Reading a nanobody interface on a STAS domain, one swap at a time

Our target is a STAS domain-containing protein from Micromonosporaceae, possibly just one domain of it: MVPENSKCVVTIVARDDRTVWMRLLGALDIDADPVLAAAVTRLSELAPRAVVLDLAGVTFAGATLCHFLVRTRTTVPGASILIRNASPQVQFVMTATGIDGLVVDGVERLPRSAG

Our starting binder is a nanobody of 126 residues: QVQLVESGGGLVQAGGSLRLSCAASGRTFDIQSMGWFRQAQGKEREFVATISWVGSSTYYTNSVKGRFTISRDDATNTVYLQMNSLKPEDTAIYYCAALGAIPANPPIREEQYDYWGQGTQVTVSS

The predicted pose of the binder on its target:
Amino acid sequence: MVPENSKCVVTIVARDDRTVWMRLLGALDIDADPVLAAAVTRLSELAPRAVVLDLAGVTFAGATLCHFLVRTRTTVPGASILIRNASPQVQFVMTATGIDGLVVDGVERLPRSAG
Amino acid sequence: QVQLVESGGGLVQAGGSLRLSCAASGRTFDIQSMGWFRQAQGKEREFVATISWVGSSTYYTNSVKGRFTISRDDATNTVYLQMNSLKPEDTAIYYCAALGAIPANPPIREEQYDYWGQGTQVTVSS
């Protein structure tokens, strides 16, 4: 029996010649830094024009999310960074730190009910 | 949603060479690492080599270093294992495996892999 950290899992769920759709799951705490660094490296190799980050499965976001976004901005030049399914907590962190205005090119909230 | 098909196995004399291929089909954009494992008769399946799409980094078990080379073809999502200087101890069923999540470290444990091929027999005669 081993205590499991909330592991951050990063997957590419779709891609074409211009866009990478990437999903982050789990807690974005200090323990997630190695996998997020690998994700930045992978994105820099793919050199997309847009990175769409799906955060629906993120259970916690703090400074590590901001660091990841800054590293993506600086390491993957020319790419728009778009956030999808940002929870109210994630939106609050990004607004409180200013990251949504400085680093992120767009934030889509969870869809409202139809009508 | 990912299928892996190995090929290239066979019978070869000690000192000889073989090249194994593993072709991935289906949702191949998921794949971030592929590797080779092998299982000799009566033994546990063991790690051989892995290649990550992150930085194109490779990692080998000690017993095959310098003799085996893993490589990939991004265009076809195919991974190769060039096996040189083969020894009778290399006789095994060789399995291709693929991992769909971005790895932070070389994935050397079989439990880390999401998709598996059927295996291809490699037999090295003395």
């Amino acid at each position: 029996m081993v205590p499991e950290n909330s592991k951050c899992v990063v997957t590419i769920v779709a891609r074409d010649d211009r866009t990478v759709w990437m999903r982050l799951l789990g807690a974005l705490d200090i323990d997630a830094d190695p996998v997020l660094a690998a994700a930045v490296t992978r994105l820099s190799e793919l050199a997309p024009r847009a990175v769409v980050l799906d955060l629906a499965g993120v259970t916690f976001a703090g400074a590590t999310l901001c660091h990841f976004l800054v590293r993506t901005r600086t390491t993957v030049p020319g790419a728009s960074i778009l956030i999808r399914n940002a929870s109210p907590q994630v939106q609050f962190v990004m607004t409180a730190t200013g990251i949504d205005g400085l680093v992120v090119d767009g934030v889509e909230r969870l869809p409202r009910s139809a009508g | 949603q990912v299928q892996l098909v190995e090929s290239g196995g066979g019978l070869v004399q000690a000192g000889g060479s073989l090249r194994l291929s593993c072709a991935a089909s289906g949702r191949t954009f998921d794949i971030q690492s592929m590797g080779w494992f092998r299982q000799a008769q009566g033994k546990e399946r063991e790690f051989v080599a892995t290649i990550s799409w992150v930085g194109s980094s490779t990692y080998y078990t000690n017993s095959v270093k310098g003799r085996f080379t893993i490589s990939r073809d991004d265009a076809t999502n195919t991974v190769y294992l060039q096996m040189n200087s083969l020894k009778p101890e290399d006789t095994a069923i060789y399995y291709c495996a693929a991992l769909g999540a971005i790895p932070a470290n070389p994935p050397i444990r079989e439990e880390q892999y999401d998709y598996w091929g059927q295996g291809t027999q490699v037999t090295v005669s003395s």

Let's look at the site, numbering each chain sequentially rather than by an antibody scheme. The target offers a strand running from Val9 to Arg15 and a helical face that includes Pro34, Val35, Ala38, Ala39, Thr41, Arg42 and Glu45. The binder's CDR1 reaches the strand, its CDR2 lies on the helical face, and its CDR3 touches both. The target's Arg42 sits in the middle of things, hydrogen bonded to the binder's Gln32 and close to the like charge of the binder's framework Arg72.

Every structure and outcome you will see is a model's prediction, and none has been tested by experiment. Each mutant is built on the running best and compared with it.

1. We begin in the binder's CDR3, with Ala104 to Met. The alanine's methyl group rests against the target's Pro34 and Val35. Swap in methionine and the nanobody ends up a much weaker binder, by prediction. The mutant cannot be placed on the target with confidence, so we have no new contacts to read. Methionine is hydrophobic like these neighbors, but it is far longer than alanine, and the likely trouble is a lack of room. We keep the starting design.

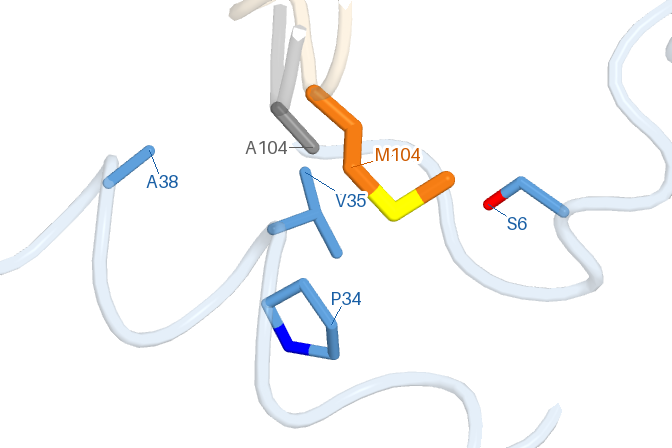
Ala104 to Met beside the target's Ser6, Pro34, Val35 and Ala38, with the old side chain gray, the new one orange and the target's residues blue. Dashes in these pictures mark polar contacts in a single prediction; some don't hold up in repeat predictions, and the text doesn't count them.

2. Next is Glu111 to Ser, further along CDR3, where the glutamate makes no lasting contact with the target. Incorporating serine is predicted to leave affinity about where it is. The serine finds no steady partner either. We have removed a charge and shortened a side chain, but apparently too far from the interface to matter. The starting design remains the running best.

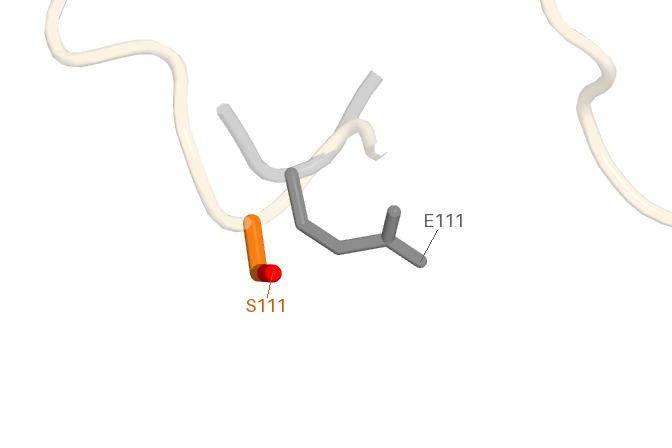
Glu111 to Ser, with no target residue near enough to be drawn.

3. Now we move to CDR1 for Asp30 to Ser. The aspartate only grazes the target's Ile12 and Val13. For predicted binding to the target, this swap is strongly beneficial. The serine itself just brushes Ile12, but nearby the binder's Arg27 gains a hydrogen bond to the backbone of the target's Val13. A carboxylate is a poor neighbor for hydrophobic side chains and backbone carbonyls, so a small, neutral residue plausibly lets the loop settle against the strand. This mutant becomes the running best, and Ser30 is carried forward.

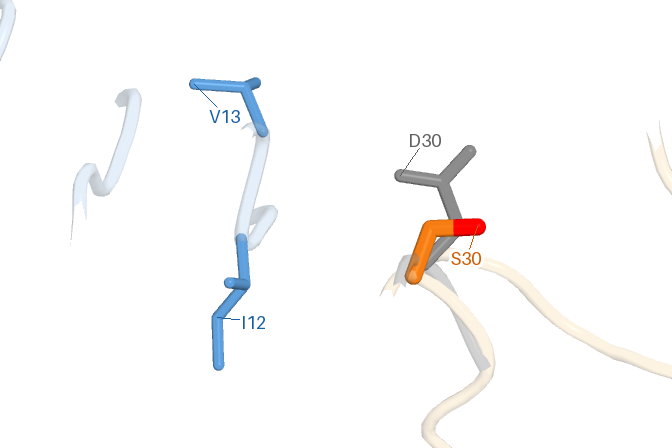
Ala-sized and larger neighbors aside, this view shows Asp30 to Ser next to the target's Ile12 and Val13.

4. Back in CDR3, we try Ala104 to Pro, replacing the methyl group that leans on the target's Pro34 and Val35. Predicted binding with proline worsens sharply. The proline still meets both residues, so the contacts alone don't explain the loss. Its ring adds bulk, restricts the backbone and removes an amide hydrogen. Taken with the methionine, this suggests a position with little tolerance for anything larger than alanine. Ala104 stays.

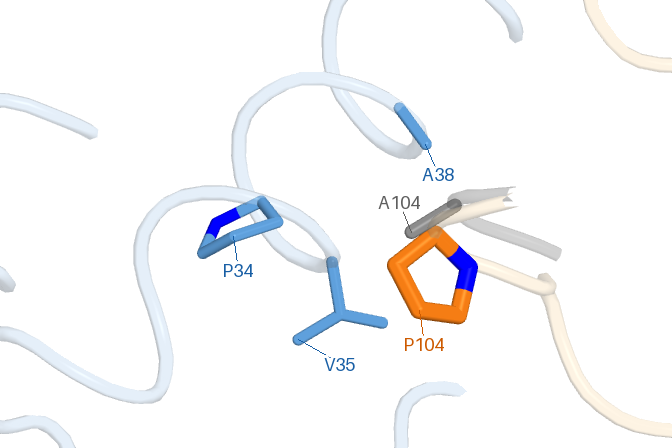
Ala104 to Pro, with the target's Pro34, Val35 and Ala38.

5. Here is Phe29 to Ile, in CDR1. In the running best, the phenyl ring lies along the target's Ile12, Val13, Ala14 and Arg15. The binder bearing isoleucine outperforms the running best in the prediction. Notice that it does so while touching less: Ile29 keeps only Ala14 and Arg15, and the hydrogen bond from the binder's Arg27 to the target's Val13 disappears. The contacts don't account for this gain. Perhaps a compact, branched hydrophobe fits between loop and strand more comfortably than a broad ring. We carry Ile29 forward with Ser30 as the new running best.

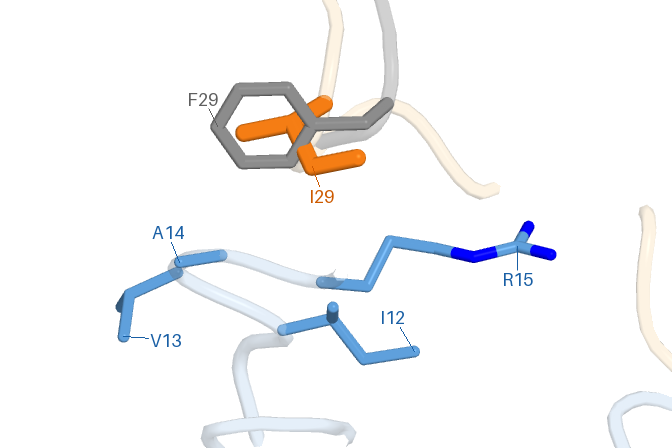
Phe29 to Ile along the target's Ile12, Val13, Ala14 and Arg15.

6. On this updated background, we return to Ala104 to Pro. The alanine still sits against the target's Pro34 and Val35. Swap in proline and the model again gives us a far weaker binder. Proline retains both neighbors, while over in CDR1 the binder's Ile29 loses touch with the target's Ala14. That hints that a bulkier, stiffer residue here shifts how the whole nanobody sits. With the same result on both backgrounds, we keep alanine.

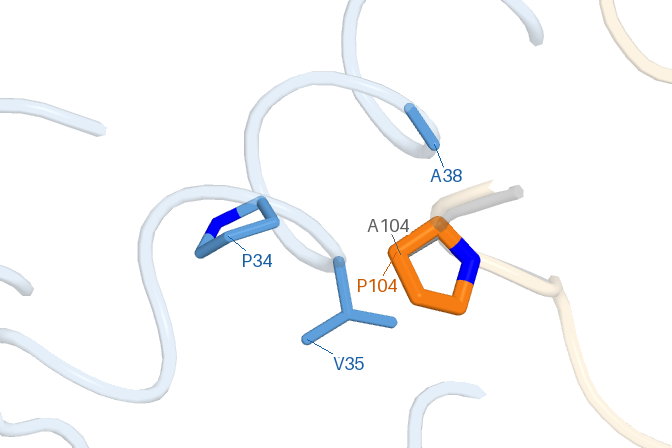
Ala104 to Pro in the Ile29 background, beside the target's Pro34, Val35 and Ala38.

7. Now consider Ile102 to Gly, in CDR3. The isoleucine's backbone hydrogen bonds to the backbone of the target's Val10. Its side chain reaches between strand and helix, meeting Val10, Ile12, Ala38, Ala39 and Arg42. Incorporating glycine is expected to reduce affinity greatly. No reliable bound arrangement emerges. Glycine could in principle make the same backbone bond, but it leaves a largely hydrophobic groove empty and makes the loop more flexible. We infer that the side chain serves as an anchor, and Ile102 stays.

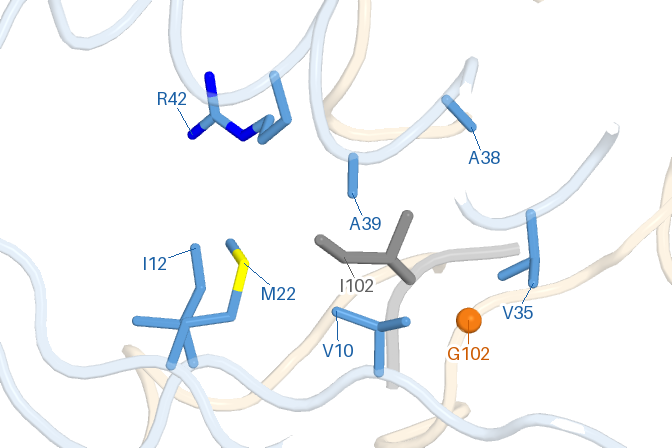
Ile102 to Gly, laid onto the earlier design's pose, among the target's Val10, Ile12, Met22, Val35, Ala38, Ala39 and Arg42.

8. Next door is Pro103 to Arg. The proline makes only glancing contact with the target's Ala38. For binding to the target, arginine is computed to be about neutral. Yet a good deal changes. Arg103 lies against the target's Glu4 and forms a salt bridge with it, and the binder's Tyr59 meets the target's Met1. The binder's Ala104 also touches Glu4 and hydrogen bonds to it through its backbone, but gives up Val35. Why no gain? Chain ends are often mobile and exposed salt bridges often worth little, so the new contacts may merely offset what is lost. We keep Pro103.

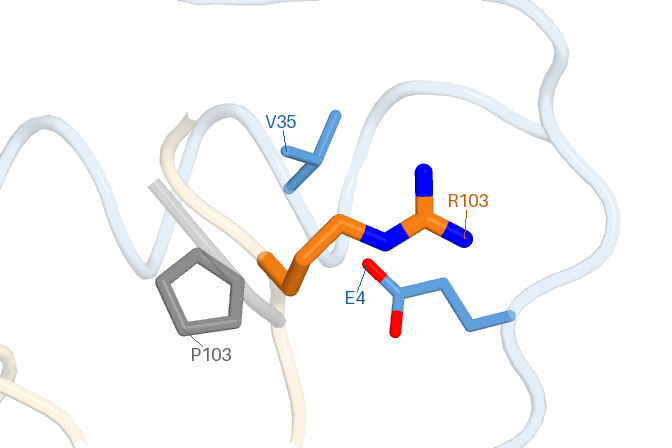
Pro103 to Arg, with the target's Glu4 and Val35.

9. Staying in CDR3, we take Gly100 to Val. The glycine lies just within reach of the target's Thr11. Modelled binding with valine holds roughly steady. The valine likewise only skims Thr11, and the binder's Ser30 picks up a hydrogen bond to the backbone of the target's Ile12. There seems to be room for a side chain here, but little for it to bury against. The extra hydrogen bond brings no evident benefit, and the running best is unchanged.

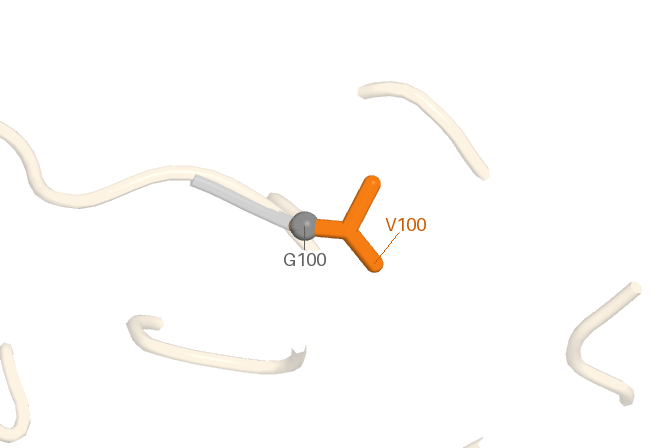
Gly100 to Val, with no target residue close enough to appear.

10. We turn to CDR2 and Gly55 to Ser. This glycine hydrogen bonds through its backbone to the target's Glu45. The binder bearing serine is predicted to underperform the running best by a wide margin. Its position on the target becomes uncertain, so any explanation is tentative. Glycine can adopt backbone angles that are costly for other residues, and the loop may need such a turn to face Glu45. Alternatively, even a small side chain may crowd the helix. We keep Gly55.

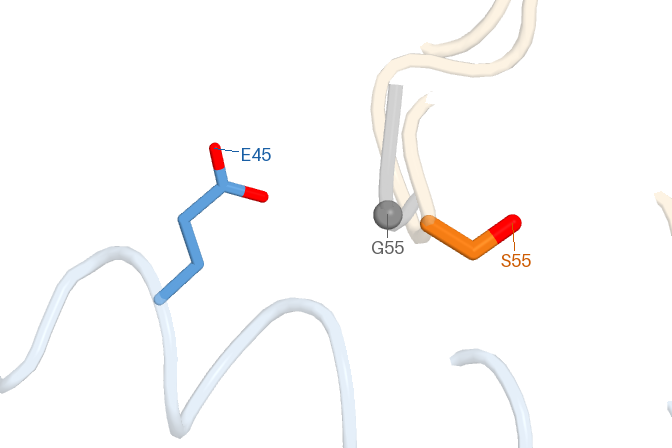
Gly55 to Ser beside the target's Glu45.

11. In the same loop we have Trp53 to Tyr. The tryptophan lies against the target's Arg42. Swap in tyrosine and the mutant is expected to bind much like the running best. Tyr53 rests on Arg42 as well. Aromatic rings are good partners for arginine, offering a flat, electron-rich face to its positive charge, and either ring seems adequate here. With nothing gained, Trp53 stays.

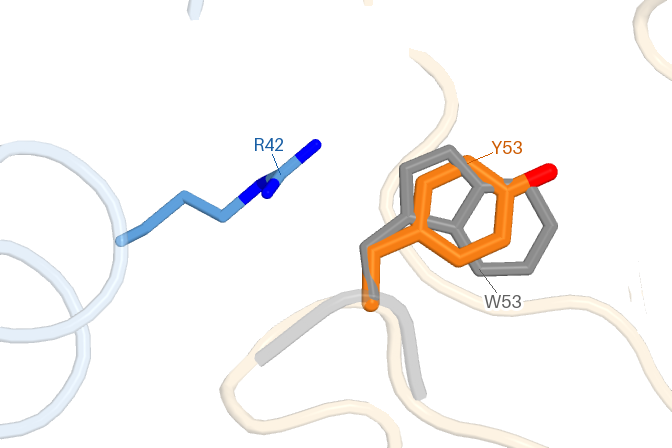
Trp53 to Tyr against the target's Arg42.

12. At the same position comes Trp53 to Arg, again replacing the indole that covers the target's Arg42. Incorporating arginine cuts the predicted affinity steeply. Arg53 still touches Arg42, but now one positive charge sits beside another. The binder's Arg72 is no longer close to Arg42, yet that apparent relief does not rescue the mutant. Since tyrosine is tolerated, the likely cost is trading an aromatic partner for a repulsive one. The running best keeps its tryptophan.

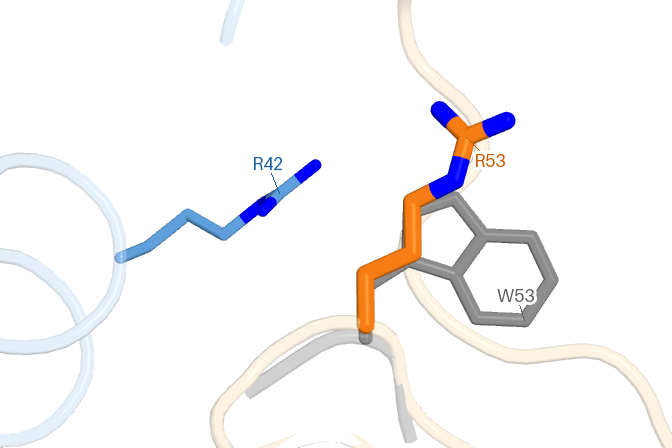
Trp53 to Arg against the target's Arg42.

13. We revisit CDR3 with Ile102 to Ser. Recall that the isoleucine pairs with the backbone of the target's Val10 and fills the groove lined by Val10, Ile12, Ala38, Ala39 and Arg42. For predicted binding, serine is severely detrimental. The model cannot settle on a docked position. Serine is short and polar, so, like glycine, it probably leaves this greasy space unfilled. We retain Ile102.

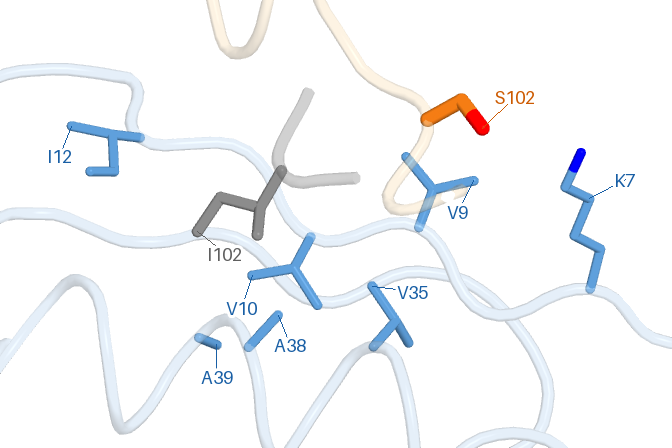
Ile102 to Ser, laid onto the earlier design's pose, with the target's Lys7, Val9, Val10, Ile12, Val35, Ala38 and Ala39.

14. Now for Ser56 to Gly, in CDR2, where the serine has no consistent contact with the target. Computed binding with glycine holds about level. The glycine stays clear of the target too. Compare this with its neighbor, Gly55: one step along the loop takes us from a sensitive position to one whose side chain seems dispensable. The running best stays as it is.

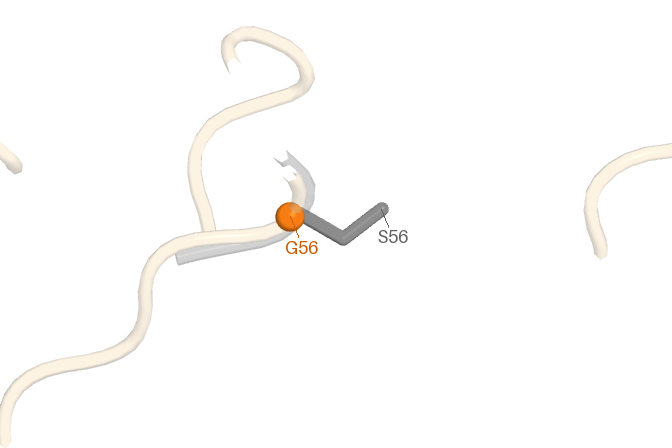
Ser56 to Gly, with no target residue within drawing range.

15. Here we try Ile102 to Thr, at the residue that bonds to the target's Val10 backbone and nestles between strand and helix. The binder bearing threonine falls far short of the running best in the prediction. Once more, we get no trustworthy placement. Threonine shares isoleucine's branching at the beta carbon, but it is shorter and carries a hydroxyl. Branching alone is evidently not enough, and glycine, serine and threonine together point to a need for hydrophobic bulk. Ile102 stays.

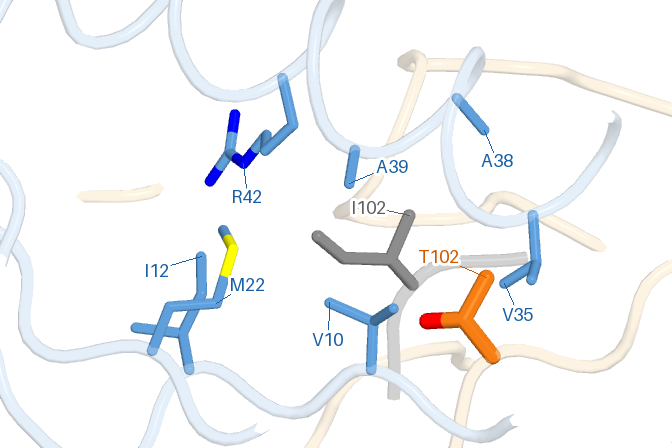
Ile102 to Thr among the target's Val10, Ile12, Met22, Val35, Ala38, Ala39 and Arg42.

The best design overall is the mutant from step 5, which combines Asp30 to Ser with Phe29 to Ile. It is predicted to bind far better than the starting nanobody, and its interface is modelled with confidence.

Here is its sequence: QVQLVESGGGLVQAGGSLRLSCAASGRTISIQSMGWFRQAQGKEREFVATISWVGSSTYYTNSVKGRFTISRDDATNTVYLQMNSLKPEDTAIYYCAALGAIPANPPIREEQYDYWGQGTQVTVSS

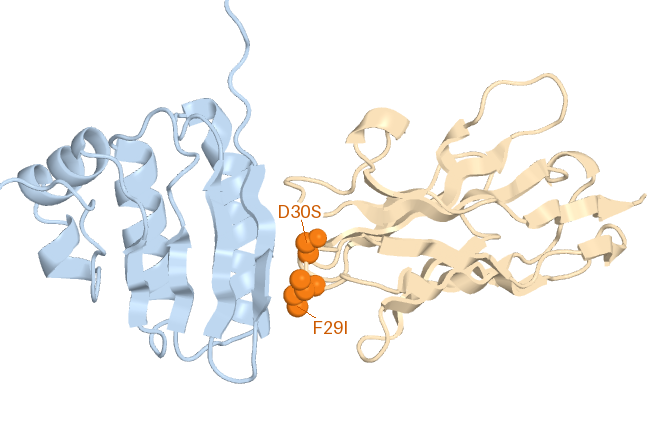
The whole final complex, with the target pale blue, the binder pale orange and the side chains that differ from the start as orange spheres.

So what does this target want from a binder? In CDR3, the predictions favor a substantial hydrophobic side chain at position 102, with isoleucine filling the groove and its backbone bonded to the target's Val10. They favor a small alanine at 104, against the target's Pro34 and Val35. In CDR2, they favor tryptophan or tyrosine at 53 for the target's Arg42, and glycine at 55 for its Glu45. The binder's Gln32 and Val54 also engage Arg42 in the model, though neither is varied here. In CDR1, along the target's strand, they favor a compact isoleucine at 29 over phenylalanine, and a small, neutral serine at 30 over aspartate.

The predictions argue against small or polar residues at the binder's position 102, methionine or proline at 104, a positive charge at 53, and even a serine in place of Gly55. Positions 56, 100, 103 and 111 accept the swaps we tried with no clear gain, even where a new salt bridge or hydrogen bond appears. On this surface, the predictions favor side chains of the right size and polarity over simply adding contacts.